# Side-chain replacements in a minibinder against a GerMN domain

A tryptophan on a strand is the most distinctive residue of this site, which also includes valines, a proline and several polar loop residues. The target is a GerMN domain-containing protein from Actinomycetes, possibly a single domain of it, and the binder is an 87-residue minibinder.

Target: MAATAALAGCGISDAGPRNAGAPAVGGLNREGSELVRVYFLTPDGPWPATRPAPPGAGPQQALDALLGGPTAQERARGLDTALPAGSRVGVQTSAGTVDLRLPWTVAELAGAAVSQLVCTAAAAPGIPGGKPPVDVVVRVHEAGFEGSPWEVGCDETGTVVPRGHAPSG

Starting binder: MQEKLEELHNDLKAFIKEHGLTNAYVLFEPVGSENARMTLAGDTEYGQVEGSLLIDMKESEAEFEKQADEFIAELEEKVEALKEAAQ

The two are predicted to dock like this:
Amino acid sequence: MAATAALAGCGISDAGPRNAGAPAVGGLNREGSELVRVYFLTPDGPWPATRPAPPGAGPQQALDALLGGPTAQERARGLDTALPAGSRVGVQTSAGTVDLRLPWTVAELAGAAVSQLVCTAAAAPGIPGGKPPVDVVVRVHEAGFEGSPWEVGCDETGTVVPRGHAPSG
Amino acid sequence: MQEKLEELHNDLKAFIKEHGLTNAYVLFEPVGSENARMTLAGDTEYGQVEGSLLIDMKESEAEFEKQADEFIAELEEKVEALKEAAQ
Repeated sequence: MAATAALAGCGISDAGPRNAGAPAVGGLNREGSELVRVYFLTPDGPWPATRPAPPGAGPQQALDALLGGPTAQERARGLDTALPAGSRVGVQTSAGTVDLRLPWTVAELAGAAVSQLVCTAAAAPGIPGGKPPVDVVVRVHEAGFEGSPWEVGCDETGTVVPRGHAPSG
Repeated sequence: MQEKLEELHNDLKAFIKEHGLTNAYVLFEPVGSENARMTLAGDTEYGQVEGSLLIDMKESEAEFEKQADEFIAELEEKVEALKEAAQ
């Protein structure tokens, strides 16, 4: 199962060519439009669904959209989610960093669900510091766990990677 | 420990590049509050190589580094075994 999420890095995932809608237009997403990427799943791995975002949208809004699940149109195109319905996550930011406070432990989640959370957080608009998504550190705080959070990031293929150089350390 | 995890991940990516592996990946997977798994898989010219390391975050960094070194050495040995079998 873990290999399935990681296969995004081996080319089998097709994650790169799967930007539905008009991702080429999405290359203008700073000044020309406000876009948010919400990572859902296809049989081939994680896939960022691009949605228009109101001005001032930030990481909490991106995570709320993720946890709301795919729209009917997105589901009709084959997008799905491994995240439990009706859940919420707490989101706080600092420079280059997003802290996620989960209502679950990671053991309760499929690896694909963790990828959805981390990659959506890393790609969220409004993170202070202006870092590209691949350089954002996501700290995952598990429900009921008092130890240090996982420090992770999302690479260019939509794969969760460890990060140990964030200011949190 | 988080820094050591990143180092191993980078070393495995370098392994992929050094050996020219195709269809290759490194998967980092938190599997519990203090447990993770690191997996490398890919294709050599002579066959597929694959391996996984289960990580206990409560272990000392010195013990982790030893296990990481042994894991990479095991992967190297698998690649060499594939080359020898193809001759």

All structures and binding effects described here come from computation, and none has been measured.

At the start, the binder's first helix lies along the target's Glu151 and Val161 to Gly164. The binder's Phe28, Pro30, Ala36 and Met57 surround target Trp150, while its Ser33 and Glu34 meet target Phe145. Each mutant is compared with its parent, the best design up to that point.

## 1. Positions 3 and 28

Proline in place of Glu3, together with serine in place of Phe28, is predicted to diminish binding sharply. The mutant has no reliable bound structure. In the parent, Glu3 only grazes target Gly164 and His165, whereas Phe28, on the first strand, packs against target Trp150, Val152 and Pro162. Serine gives up that nonpolar surface and proline may disturb the helix, so either could be responsible.

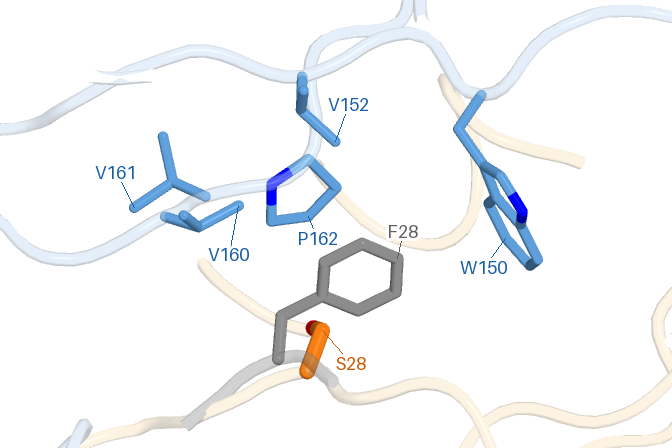
Serine in place of Phe28, laid onto the parent's pose near Trp150, Val152 and Pro162, with the old side chain gray, the new one orange and target residues blue. The close-ups each come from a single predicted structure, whose polar contacts are dashed; the discussion ignores those that don't recur across predictions.

## 2. Position 24

With valine in place of Ala24, computed binding goes down steeply. The complex can no longer be modelled with confidence. This loop alanine has no consistent contact with the target, so the interface offers no explanation. A branched side chain may strain the binder's own fold.

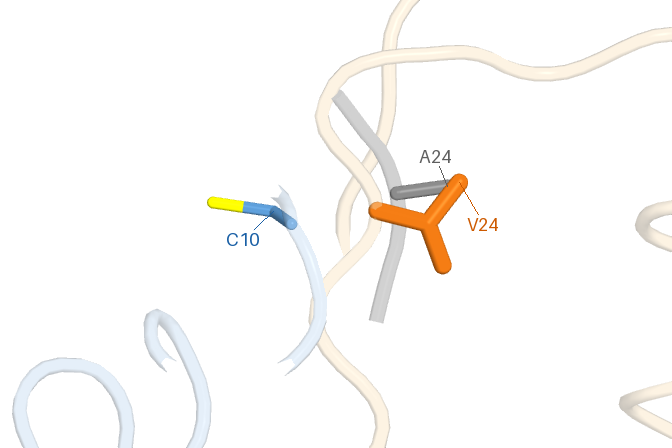
Valine in place of Ala24, laid onto the parent's pose near target Cys10.

## 3. Position 29

Isoleucine in place of Glu29 makes predicted binding much weaker. Glu29 lies on the first strand without steadily touching the target, and the mutant's placement is uncertain. Any effect of losing the charge is probably indirect.

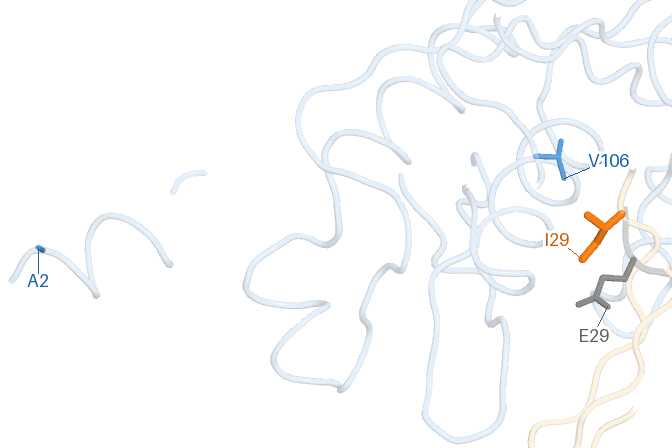
Isoleucine in place of Glu29, with target Ala2 and Val106.

## 4. Position 29

The mutant with alanine in place of Glu29 ranks far lower than the parent. Again no dependable pose emerges. Since small and bulky nonpolar residues fare alike, loss of the glutamate is a likelier cause than crowding, although the contacts do not reveal its role.

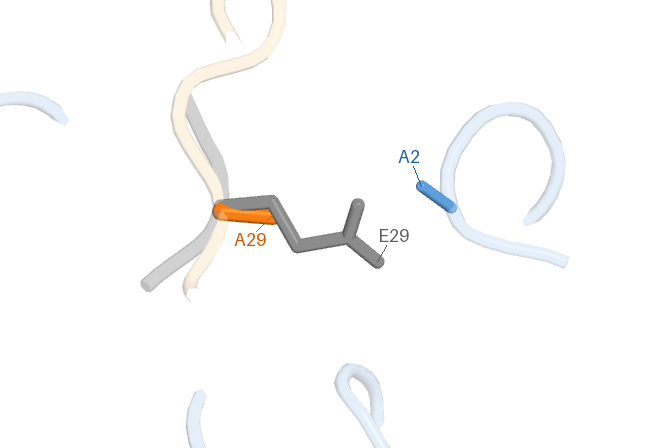
Alanine in place of Glu29, laid onto the parent's pose near target Ala2.

## 5. Position 28

With leucine in place of Phe28, the modelled interaction gets much weaker. No credible complex remains to compare with the ring's packing on target Trp150, Val152 and Pro162. Leucine is also hydrophobic, which suggests that the size and flat shape of phenylalanine matter.

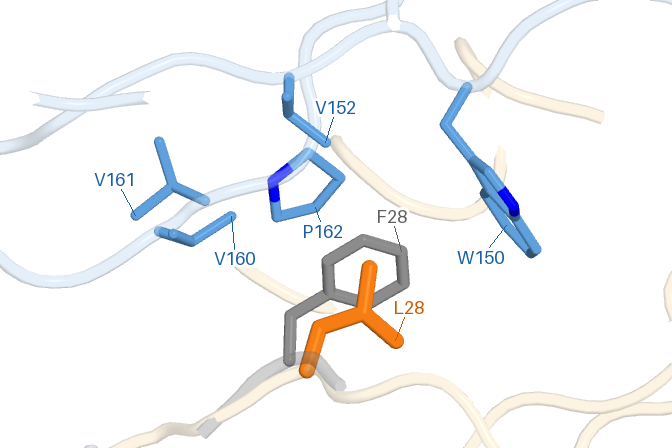
Leucine in place of Phe28, laid onto the parent's pose near target Trp150, Val152 and Pro162.

## 6. Position 36

Arginine in place of Ala36 is predicted to diminish binding greatly. The alanine, on the second strand, rests its methyl group against target Trp150, while the mutant lacks a well-defined pose. A long, charged side chain probably cannot fit so close to the indole ring.

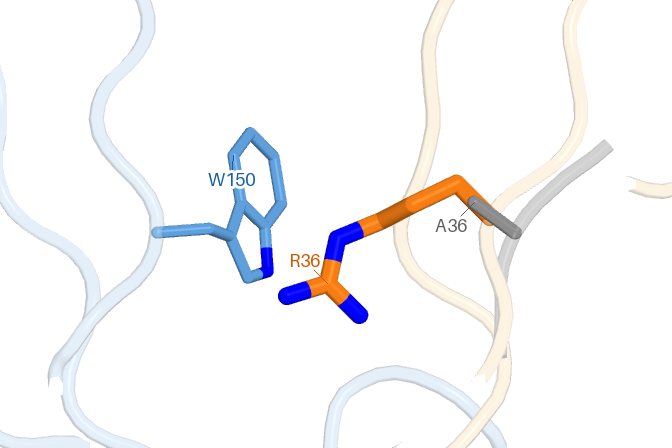
Arginine in place of Ala36, beside target Trp150.

## 7. Position 6

Computed binding goes far down with aspartate in place of Glu6. From the first helix, the glutamate packs against target Arg163 and hydrogen-bonds to the backbone of target Gly164. The mutant cannot be placed reliably. Aspartate keeps the charge but is one methylene shorter, and may not reach that backbone.

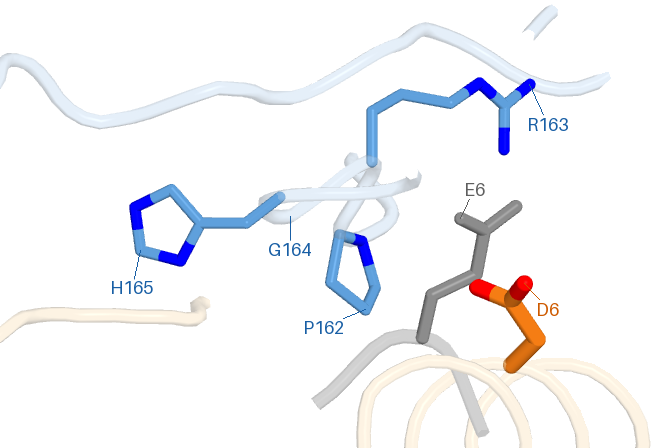
Aspartate in place of Glu6, with target Pro162 to His165.

## 8. Positions 2 and 32

Methionine in place of Gln2, together with aspartate in place of Gly32, is predicted to boost binding greatly. Gln2 packs against target Glu151 alone, whereas methionine also reaches target Trp150 and Pro162, surfaces that suit a flexible nonpolar chain. Like the glycine, Asp32 merely brushes target Val106, Ala107, Glu142 and Trp150. Elsewhere, binder Pro30 gains target Val106, and binder Glu34 leaves target Phe145.

The methionine packing is a plausible source of the gain, but neither replacement is tested alone. Both are carried into the new parent.

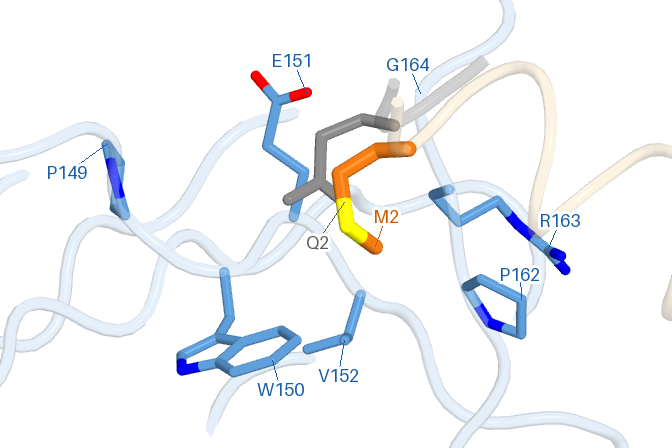
Methionine in place of Gln2, with target Trp150, Glu151 and Pro162.

## 9. Positions 3 and 28

With tyrosine in place of both Glu3 and Phe28, predicted binding is weaker. In this parent Glu3 packs against target Gly164 and His165. Tyr3 instead lies against target His165 and Ala166, hydrogen-bonding to the latter's backbone. Tyr28 keeps target Val152 and Pro162 but exchanges Trp150 for Val161.

Binder Met2 also trades target Trp150 for Arg163, and binder Ser33 loses its hydrogen bond to target Glu142. These losses may outweigh the new contacts, though they cannot be assigned to either tyrosine.

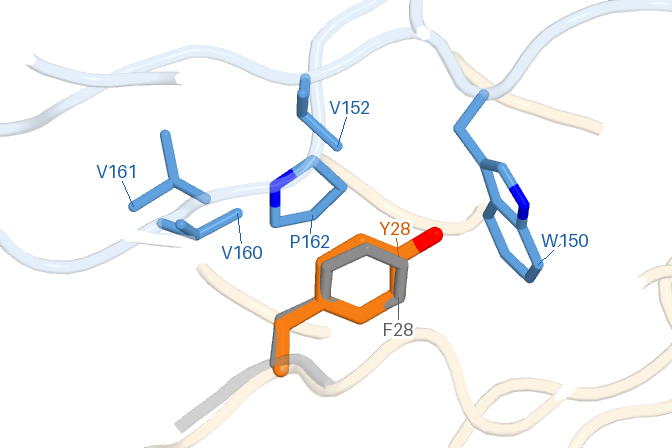
Tyrosine in place of Phe28, with target Trp150, Val152, Val161 and Pro162.

## 10. Position 3

Threonine in place of Glu3 leaves computed binding essentially unchanged. It retains contact with target His165 and gives up Gly164, suggesting that neither that contact nor the negative charge contributes much. The parent keeps Glu3.

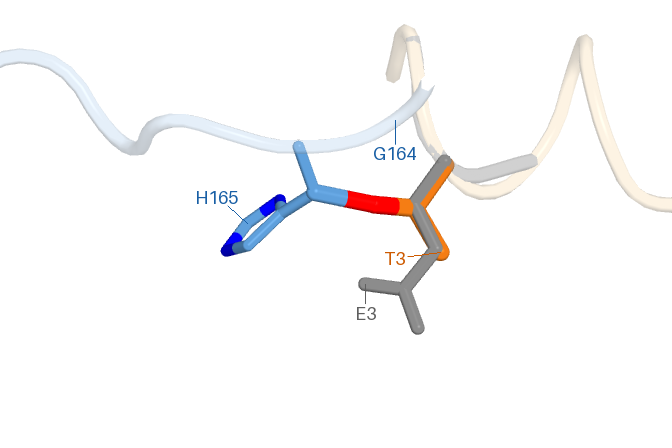
Threonine in place of Glu3, with target Gly164 and His165.

## 11. Position 35

The modelled interaction gets stronger with histidine in place of Asn35. Both residues, on the second strand, make only glancing contact with target Trp150, so direct packing does not account for the gain. Histidine may help to position the neighbouring loop. This mutant becomes the parent.

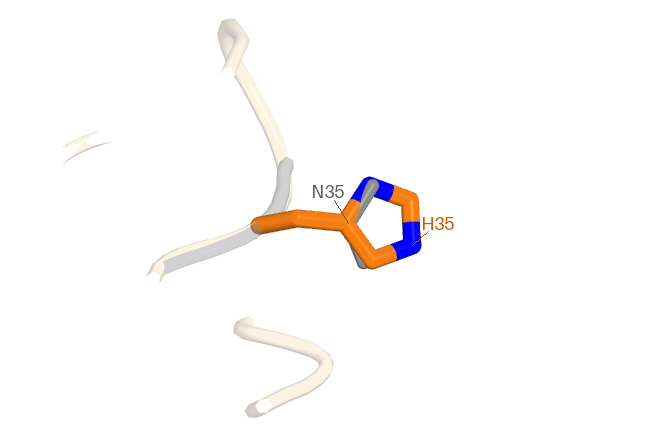
Histidine in place of Asn35, with the earlier binder laid onto the new pose and no target residue near enough to draw.

## 12. Position 36

Tryptophan in place of Ala36 ranks far lower. The alanine's close fit against target Trp150 gives way to an unresolved binding mode. Arginine and tryptophan differ in chemistry but are both large, so lack of room is the simplest inference.

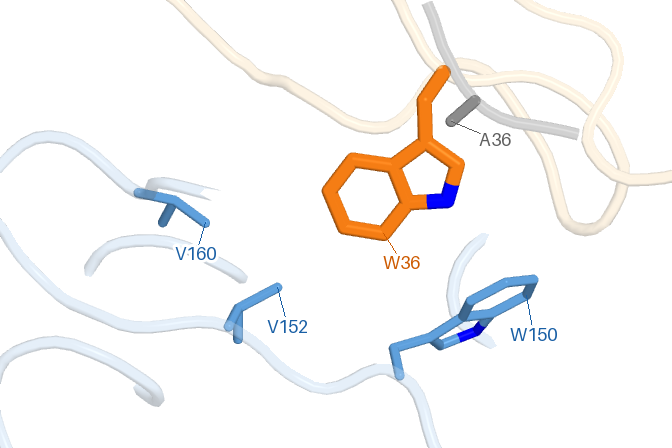
Tryptophan in place of Ala36, with target Trp150, Val152 and Val160.

## 13. Positions 6 and 32

Glutamine in place of Glu6, together with glycine in place of Asp32, makes predicted binding far weaker. The mutant yields no trustworthy complex. In the parent, Glu6 packs against target Pro162 and Arg163, forms a salt bridge with that arginine and hydrogen-bonds to the Gly164 backbone. Asp32 has only marginal target contacts.

Neutral glutamine cannot form the salt bridge, so this result and that for Asp6 are consistent with a need for both charge and length. However, the return to Gly32 may also contribute.

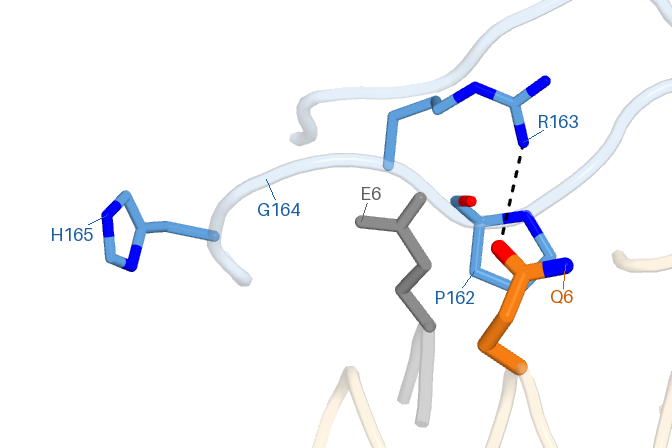
Glutamine in place of Glu6, with target Pro162 to His165.

## 14. Position 30

Computed binding goes up with leucine in place of Pro30. Proline, on the first strand, packs against target Val106 and Trp150. Leucine keeps both and extends to target Val114, probably filling this hydrophobic patch more completely. Meanwhile, binder Phe28 shifts from target Trp150 and Val152 to Val161, staying on Pro162. Leu30 is carried forward.

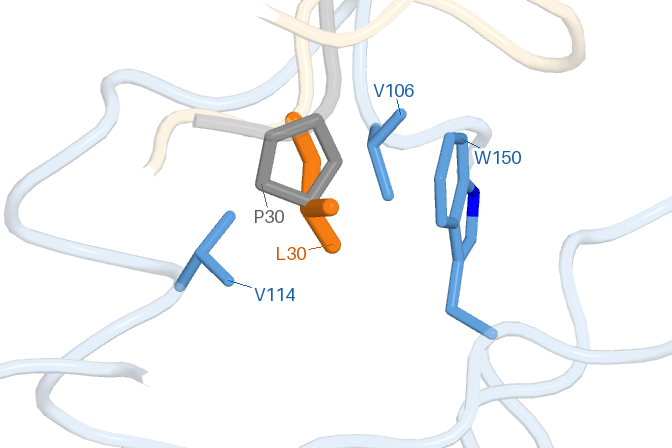
Leucine in place of Pro30, with target Val106, Val114 and Trp150.

## 15. Position 35

Phenylalanine in place of His35 is predicted to diminish binding severely. Either ring scarcely meets target Trp150, but the mutant loses the hydrogen bond from binder Ser33 to target Glu142. Unlike asparagine and histidine, phenylalanine has no polar side-chain atoms, which may be needed to hold the adjacent loop in position.

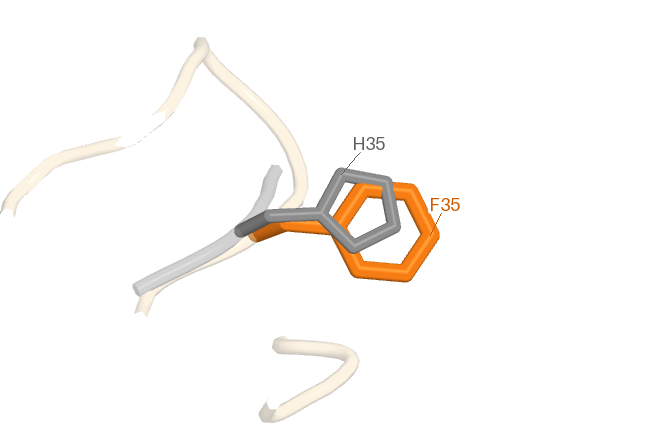
Phenylalanine in place of His35, with no target residue near enough to draw.

## 16. Position 30

With isoleucine in place of Leu30, the modelled interaction gets weaker. Isoleucine still packs against target Val106 and Trp150 but, like proline, misses Val114. Binder Phe28 regains target Trp150, evidently without compensating. Leucine branches farther from the backbone, which may give it the reach this patch favors.

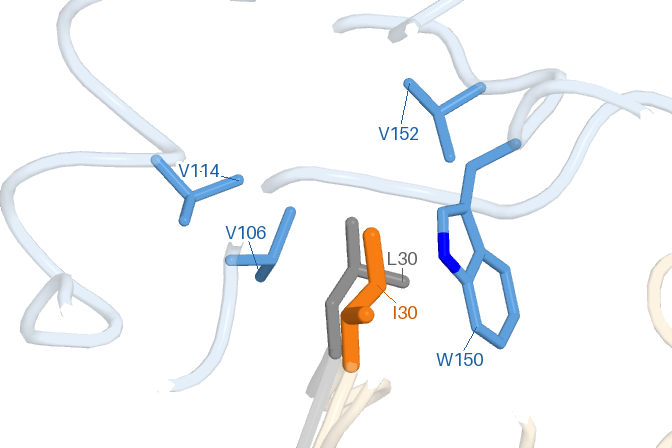
Isoleucine in place of Leu30, with target Val106, Val114 and Trp150.

## 17. Position 33

The mutant with proline in place of Ser33 ranks lower. The loop serine hydrogen-bonds to target Glu142 and packs against target Phe145. Proline touches both but cannot donate a hydrogen bond, which is the likely cost.

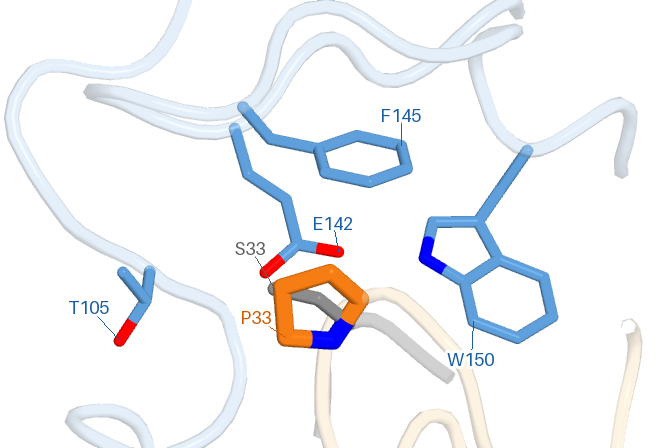
Proline in place of Ser33, with target Glu142 and Phe145.

## The final design and the target's preferences

The best design is mutant 14, which carries Met2, Leu30, Asp32 and His35. Its interface is modelled with confidence, and its predicted binding is far stronger than that of the starting binder.

Final binder: MMEKLEELHNDLKAFIKEHGLTNAYVLFELVDSEHARMTLAGDTEYGQVEGSLLIDMKESEAEFEKQADEFIAELEEKVEALKEAAQ

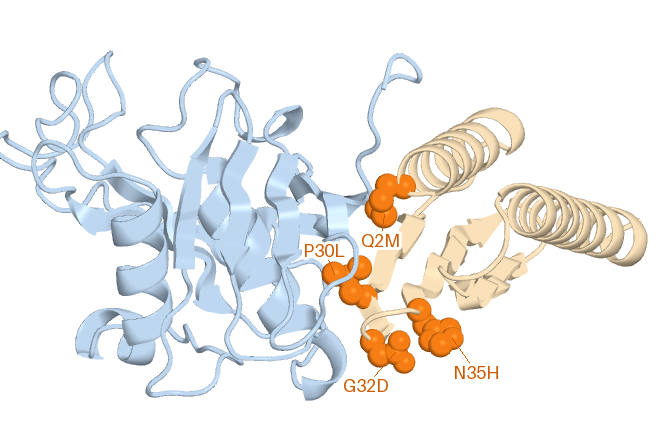
The final complex, with the target pale blue, the binder pale orange and side chains that differ from the start as orange spheres.

The predictions favor close nonpolar packing around target Trp150, supplied by the binder's Met2, Leu30, Ala36 and Met57. Position 30 does best with leucine, which also reaches target Val106 and Val114, and position 36 appears to need a small side chain. Target Pro162 is covered by the binder's Met2, Phe28, Leu5 and His9. Of these, Phe28 outperforms leucine, while Leu5 and His9, like Met57, are untested.

At the polar edges, the predictions favor binder Glu6 against target Arg163 and the Gly164 backbone, and a hydrogen-bond donor such as binder Ser33 against target Glu142. Histidine is preferred at binder position 35, and position 3 accepts glutamate or threonine. Met2 and Asp32 are supported only as a pair.

The changes to avoid in the binder are bulk at position 36, a shorter acid at 6, a smaller side chain at 28, phenylalanine at 35 and proline at 33. Ala24 and Glu29 are also best retained, since the replacements tried there weaken predicted binding even though neither residue steadily touches the target.